The target is Amphinase-2, a ribonuclease from the frog Lithobates pipiens. The site on it consists mostly of loops, flanked by a helix rich in basic side chains.

Target sequence: KPKEDREWEKFKTKHITSQSVADFNCNRTMNDPAYTPDGQCKPINTFIHSTTGPVKEICRRATGRVNKSSTQQFTLTTCKNPIRCKYSQSNTTNFICITCRDNYPVHFVKTGKC

Starting antibody Fv: VH: EVQLVQSGAEVKKPGASVKVSCKASGYTFANNAIHWVRQAPGQGLEWIGGIRLYDGRTFYRRKFQGRVTMTADTSTSTVYMELSSLRSEDTAVYYCARPIYTEIYKSDYWGQGTLVTVSS VL: DVQVTQSPSSLSASVGDRVTITCRSSQSLLNKLSINQLSWYLHKPGKAPQLLIYEMDNRASGVPDRFSGSGSGTDFTLTISSLQPEDFATYYCQQLLKYPLTFGQGTKVEIK

The two are predicted to dock like this:
Amino acid sequence: KPKEDREWEKFKTKHITSQSVADFNCNRTMNDPAYTPDGQCKPINTFIHSTTGPVKEICRRATGRVNKSSTQQFTLTTCKNPIRCKYSQSNTTNFICITCRDNYPVHFVKTGKC
Amino acid sequence: EVQLVQSGAEVKKPGASVKVSCKASGYTFANNAIHWVRQAPGQGLEWIGGIRLYDGRTFYRRKFQGRVTMTADTSTSTVYMELSSLRSEDTAVYYCARPIYTEIYKSDYWGQGTLVTVSS
Amino acid sequence: DVQVTQSPSSLSASVGDRVTITCRSSQSLLNKLSINQLSWYLHKPGKAPQLLIYEMDNRASGVPDRFSGSGSGTDFTLTISSLQPEDFATYYCQQLLKYPLTFGQGTKVEIK
């Protein structure tokens, strides 16, 4: 079965989680060797608590590389401001701004509308 | 701007030790790692080891285990690599590096290199 | 240790040529997030190495579009679509899945 889209697969891995907000832990997730293979801690990452469909829908009619705002709000966890790789965790509900390449989400721009 | 500045060239006799420094600026030192890579004349790049700065844990390539020690001084944002029991085969340019990490930081950074010459 | 082996060890090419360099790993470089932990570097004498490609197919900041990476699991390719004068250098792959973070032996690209 052919792989769908490499940028979209990476976006899903980095930014979409099936875990509930209650089960999500920034320190466990962000310090996993898969996120830090060389021992560096990432300064910020936002996780979208959703299945992939609603996120992909944001890009449904996009052509080329363009930033789009979601029309629905998502439950988000932002892991930020590490001090010795210990993160502050912030849970919010908001719109998201993402970069679409055609109909694929490929980059998380920011929380909120573009 | 991120910079990694290494100490100057060293000439050593076999059996001696060398300690190379790598001073970092322009980023949050303690959240990162520093790796060391060398290149001997006519040879390729060789990873020596690294130090994870938030807890000081070190990782050394087996051939250097027992001869290499990596340390950090967070107050001066400096990493040190000490290689003991030097042999002529240790003649090389030694680089410190902060590897690329994440979509936000899409560049790596390398020191300028430090030539260590081991001769009798 | 994970071994990575490059091919060829050297090649001669002219400006404008398409160049491909391969890197083969002794084990899969996919992590548990399905990301291939392989990087490509350019290295010129007297200069520090320069990162070109990370995570198999992402270009580092400032790297021209003529450089691309591809592959799967154990077999990886760096492609230079149209070789420029500044591209004559030695290229290295490096696996970043498991310590020690080993480099390939290098591929020297020379002027024909």

Numbering runs sequentially along each chain and follows no antibody scheme. Antibody residues are marked VH or VL, and residues with no chain label belong to the target. All structures and binding effects here come from computation, not measurement.

At the start, VH covers the target loop from D38 to P43 and reaches a second loop around R84. VL meets the helix from R6 to K14 and the stretch from D32 to P37. Each round makes several substitutions in the parent sequence, the best design so far, so the role of any single one can only be inferred.

Round 1 makes VH N31L/N32T and VL N31S. The modelled interface deteriorates sharply, and the antibody can no longer be placed reliably. In the parent sequence, VH N31 in CDR-H1 pairs backbone to backbone with C41 and hydrogen bonds to the main chain of P82, R84 and C85. Leucine's side chain cannot hydrogen bond, which is one plausible cause. The contacts of VH N32 with Q40 and VL N31 with target A34 may also suffer.

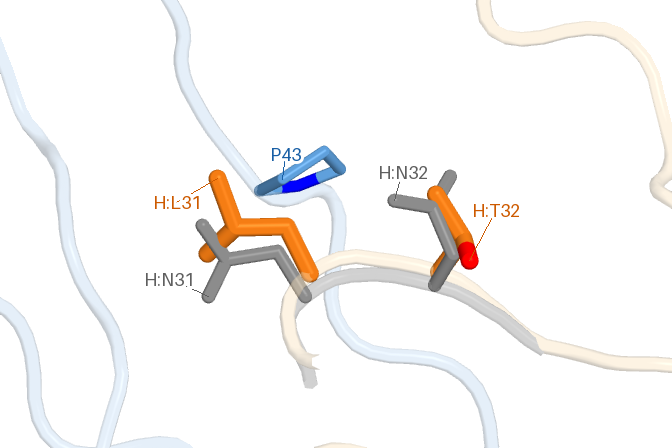
VH N31L/N32T with target P43, the old binder laid onto the new pose; old side chains are gray, new ones orange and target residues blue. The close-ups each come from a single predicted structure, whose polar contacts are dashed; the text counts only contacts that most of the models share.

Round 2 changes CDR-H3 with VH Y101L/T102D/I104F and is predicted to be beneficial. VH L101 keeps the tyrosine's contact with Q40 and adds K42. VH D102 trades threonine's packing on K42 for a salt bridge to K14, matching the helix's positive charge. The broad ring of VH F104 covers P43 as well as I44, where isoleucine reached only I44. This design becomes the parent sequence.

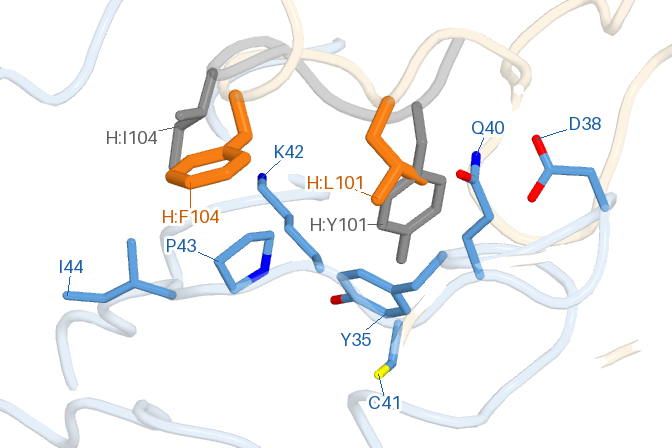
VH Y101L/I104F with target Y35, D38 and Q40 through I44.

Round 3, VH I100P with VL Q37R/L101R, ranks higher. VL L101 in CDR-L3 had no lasting contact, but arginine there forms a salt bridge with D38, a likely source of the gain. VL R37 rests against target P37, which glutamine only grazed, while VH position 100 stays peripheral. VL Y99 gains a hydrogen bond to D38 as VH H35 loses its bond to that residue's backbone. All three substitutions are carried forward.

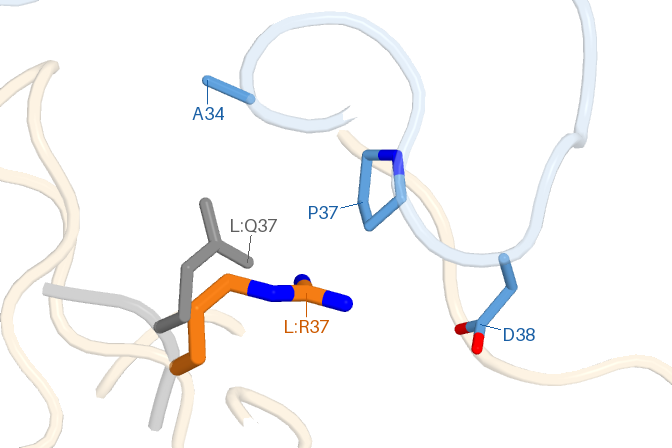
VL Q37R with target A34, P37 and D38.

Round 4 tries VH N32F with VL S34A/Y99F, for a predicted loss. Each phenylalanine removes a hydrogen bond present in the parent sequence: that of VH N32 to Q40, replaced by packing, and that of VL Y99 to D38. Neighbouring VH N31 also loses its bonds to the R84 and C85 backbone, suggesting that the ring disturbs CDR-H1. VL A34 finds no steady partner. The parent sequence stays.

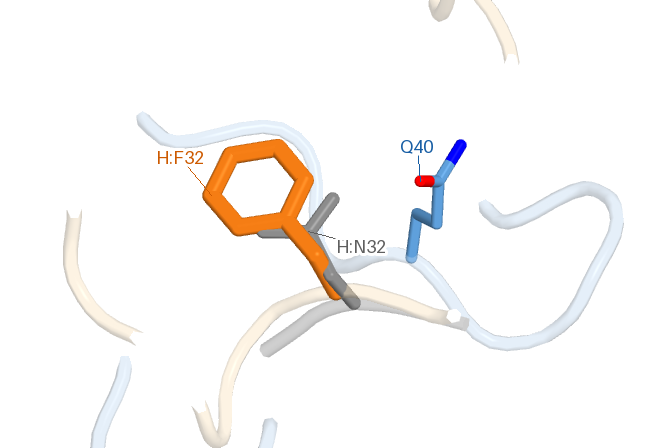
VH N32F with target Q40.

Round 5 combines VH A33N/Y54V/E103W with VL L33V and ranks lower. VH W103 packs against K14 and Y35 but gives up glutamate's salt bridge to K14. The shorter VL V33 keeps Y35 and lets go of target T13 and A34. These losses may outweigh the new hydrogen bonds from VH N33 to Q40 and the D38 backbone. VH V54 preserves the tyrosine's contacts with R84 and C85.

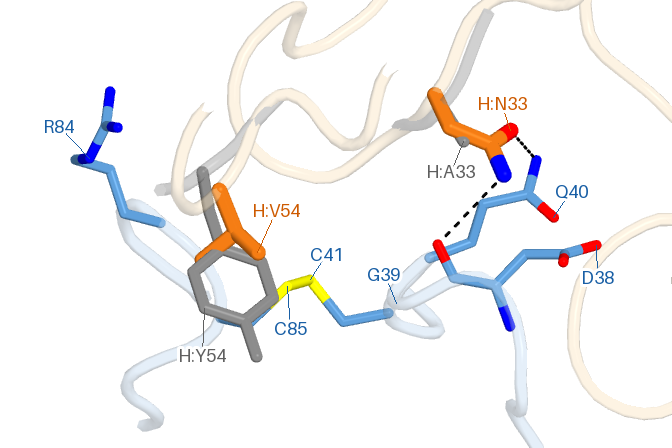
VH Y54V/A33N with target D38 through C41, R84 and C85.

In round 6, VH A30Q/F104I with VL M56E/R101N is predicted to destabilize the complex. Neutral VL N101 cannot keep the salt bridge to D38, and VH I104 touches K42 and P43 but loses I44. VH Q30 holds no contact, and adjacent VH N31 loses its hold on P82. VL E56 turns packing on R6 into a salt bridge, apparently too little to compensate.

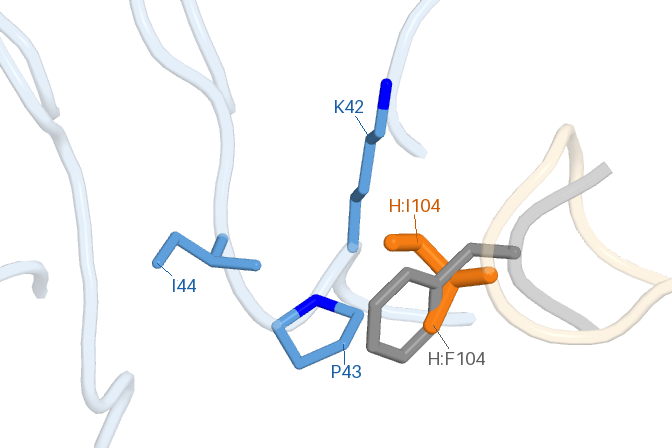
VH F104I with target K42, P43 and I44.

Round 7 introduces VH E103P and VL S34A/N36D/Y99F, and the modelled interface improves slightly. Previously idle CDR-L1 positions now engage the helix: VL A34 packs against E9, and VL D36 pairs with R6. In exchange, VH P103 forfeits a salt bridge to K14 and VL F99 the hydrogen bond to D38, which may explain the small margin. VL S34A/Y99F also appeared in round 4, a reminder that a group's outcome is no verdict on each member. All four substitutions enter the parent sequence.

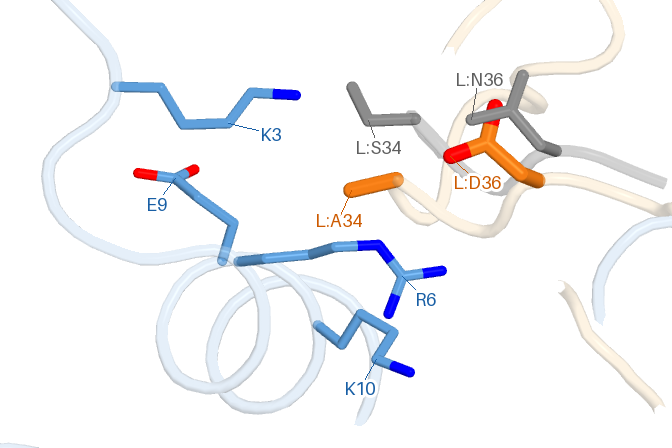
VL S34A/N36D with target K3, R6, E9 and K10.

Round 8 tests VH N31Q/A33H with VL M56K. The predicted loss is large, and the pose is too uncertain to read. Glutamine keeps the amide of VH N31 but may overshoot its backbone partners, while histidine may crowd G39 where VH A33 sat. VL K56 would also put a positive charge beside R6. Any of these could contribute.

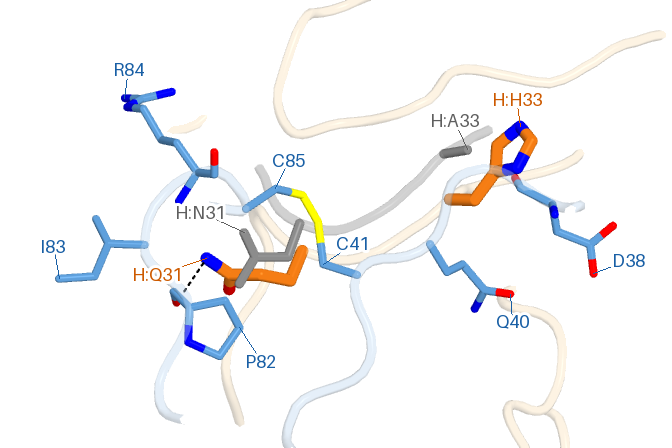
VH N31Q/A33H with target D38, Q40, C41 and P82 through C85.

Round 9, VH L53G with VL L33F/N58S, is predicted to be deleterious. VL F33 covers the same residues as leucine but loses the backbone hydrogen bond to T13, although VL S58 gains a bond to K10. VH position 53 has no steady target contact either way. Glycine might loosen CDR-H2, but the contacts do not clearly explain why VH N32 and VH P99 lose interactions with Q40.

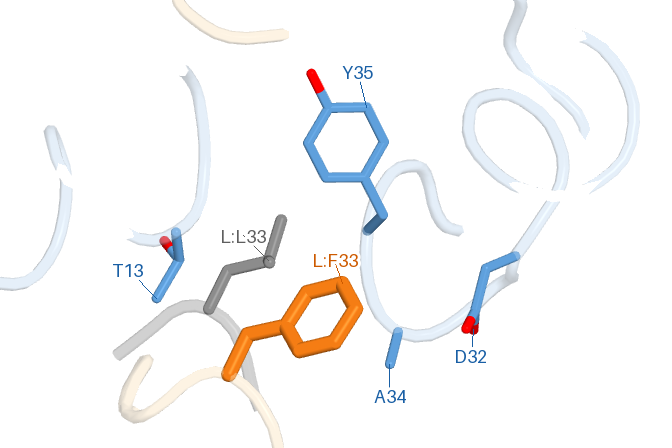
VL L33F with target T13, D32, A34 and Y35.

With VH L101Y and VL I35V/D36N, round 10 ranks lower. VL N36 lacks the charge to pair with R6, and the smaller VL V35 only skims K10. VH Y101 bonds to the Y35 backbone and packs against T36, P37 and Q40, but it leaves K42, and VH D102 loses its salt bridge to K14. Reduced contact along the helix is a reasonable explanation.

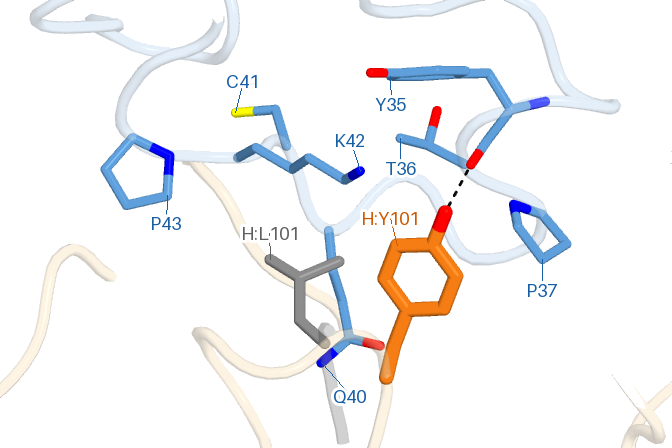
VH L101Y with target Y35 through P37 and Q40 through P43.

Round 11 makes VH N32Q/P99H and VL D36E, which together are predicted to destabilize the complex severely. No dependable pose emerges. In the parent sequence, VH P99 lies against D38 and Q40 and bonds to Q40 through its backbone, so its compact, rigid ring may shape this fit. The other substitutions keep their chemistry but add length, possibly misaligning the bonds to Q40 and R6.

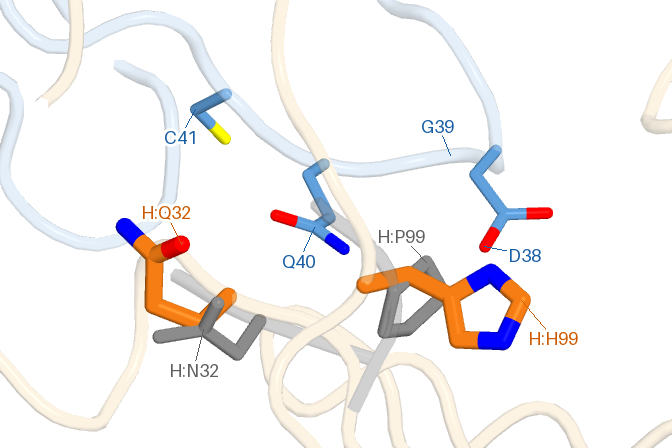
VH P99H/N32Q with target D38 through C41.

Round 12 brings VH P99Y/D102Y and VL A34H/N58A, and the modelled interface deteriorates greatly. VH Y99 retains the backbone bond to Q40 but loses proline's packing. VH Y102 replaces the K14 salt bridge with packing on K14, P37 and K42 and hydrogen bonds to Q40 and K42. Meanwhile VH L101 loses Q40 and K42, and VH F104 loses I44, as if the tyrosines displace CDR-H3. VL H34 adds T13, and VL A58 sheds a marginal contact with K10. New contacts can come at the expense of their neighbours.

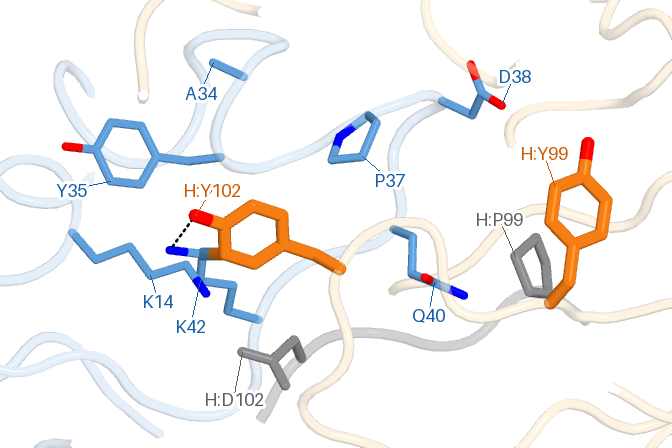
VH D102Y/P99Y with target residues including K14, P37, D38, Q40 and K42, the old binder laid onto the new pose.

Round 13, VH L101D with VL K32Y/R37L, ranks far lower and yields no trustworthy pose. In the parent sequence, VL K32 and VL R37 form salt bridges with target D32 and D38 respectively, and neither replacement is charged. Aspartate also puts a charge where VH L101 packed against Q40 and K42, which could be costly if it is buried.

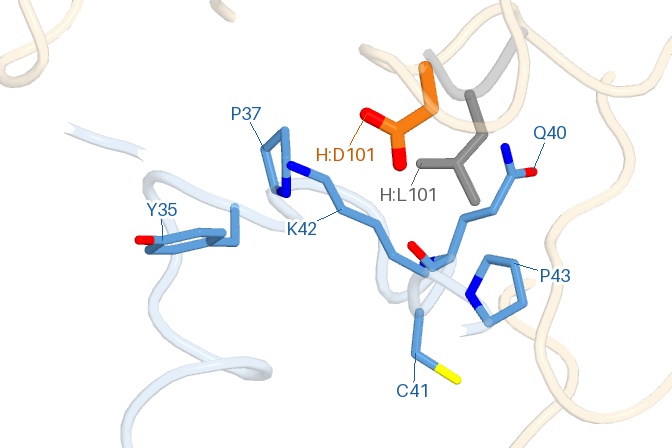
VH L101D with target Y35, P37 and Q40 through P43.

Round 14 applies VH N31Y/P99N and VL I35W, giving a large predicted loss. The placement is again unreliable, so only the old contacts offer clues. VH N31 and VH P99 both fit against the loop around Q40 and C41, and VL I35 rests on K10. Large aromatics may not fit these spaces, and removing proline may relax CDR-H3.

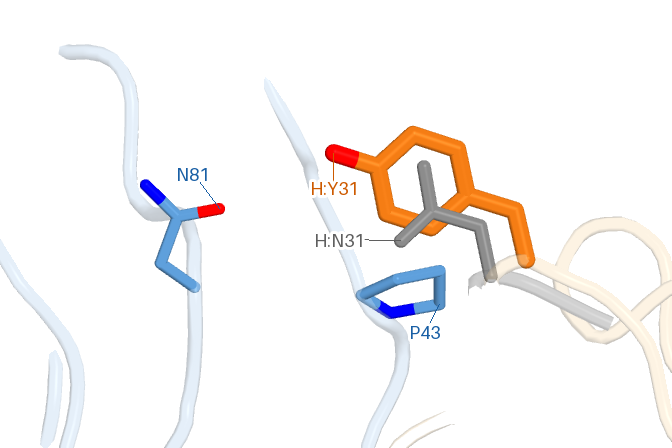
VH N31Y with target P43 and N81, the old binder laid onto the new pose.

In round 15, VH N32Y/F104I with VL L96T is predicted to be deleterious. Like phenylalanine in round 4, VH Y32 exchanges the hydrogen bond to Q40 for packing. VH I104 touches only P43, whereas phenylalanine spanned K42 through I44, consistent with rounds 2 and 6 in favoring the ring. VL position 96 remains at the fringe.

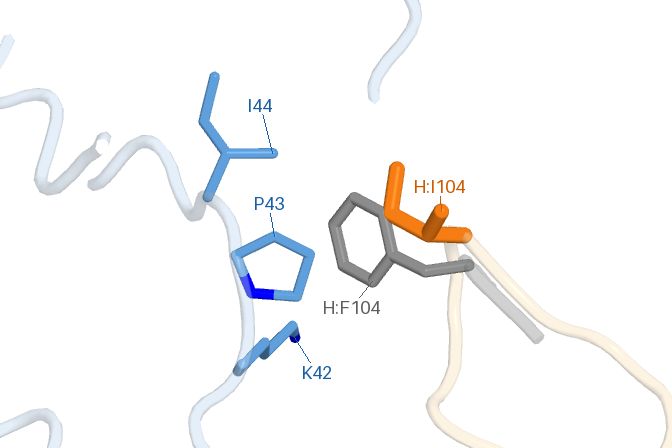
VH F104I with target K42, P43 and I44.

Round 16 pairs VH D55E with VL R37K/R101H and ranks far lower. Both arginines' salt bridges to D38 disappear. Lysine is shorter and lacks arginine's broad guanidinium group, while histidine is mostly uncharged at neutral pH, so these conservative-looking substitutions may be poor stand-ins. VH E55 has no steady contact, and neighbouring VH Y54 loses its backbone bond to R84.

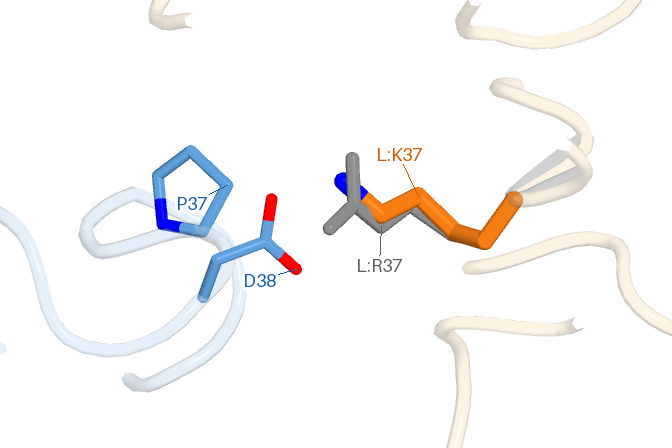
VL R37K with target P37 and D38.

The best design is the one from round 7, carrying VH I100P/Y101L/T102D/E103P/I104F and VL S34A/N36D/Q37R/Y99F/L101R. It ranks far above the start, with moderate confidence in its predicted interface.

Final sequence: VH: EVQLVQSGAEVKKPGASVKVSCKASGYTFANNAIHWVRQAPGQGLEWIGGIRLYDGRTFYRRKFQGRVTMTADTSTSTVYMELSSLRSEDTAVYYCARPPLDPFYKSDYWGQGTLVTVSS VL: DVQVTQSPSSLSASVGDRVTITCRSSQSLLNKLAIDRLSWYLHKPGKAPQLLIYEMDNRASGVPDRFSGSGSGTDFTLTISSLQPEDFATYYCQQLLKFPRTFGQGTKVEIK

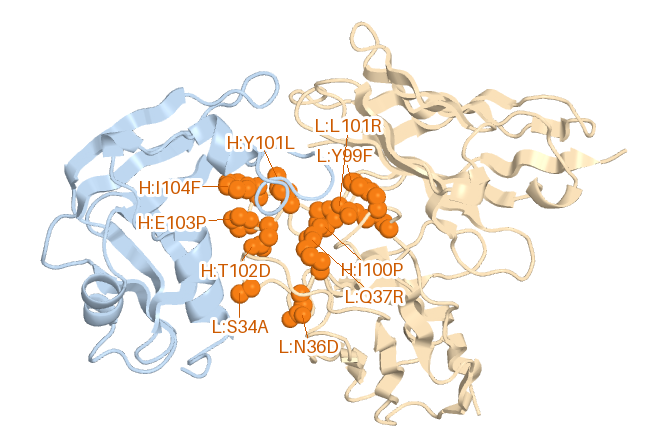
The whole final complex, with the target pale blue, the binder pale orange and side chains that differ from the start as orange spheres.

The predictions favor a binder that matches this target's charges patch by patch. The acidic loop residues call for arginines at VL 37 and VL 101 facing D38, and lysine at VL 32 facing D32. The basic helix calls for aspartates at VL 36 and VL 57 facing R6, and at VH 102 facing K14.

Elsewhere they favor a close fit: asparagines at VH 31 and VH 32 for the target backbone and Q40, a small alanine at VH 33, and proline at VH 99. Hydrophobic packing comes from VH L101 and VH F104 along Q40 to I44, VH Y54 at R84 and C85, and VL L33, VL A34 and VL I35 at the helix. Although no substitution is tested alone, the predictions argue against enlarging VH 31 to 33, replacing VH P99, shrinking VH F104, or giving up the arginines at D38, even for similar residues.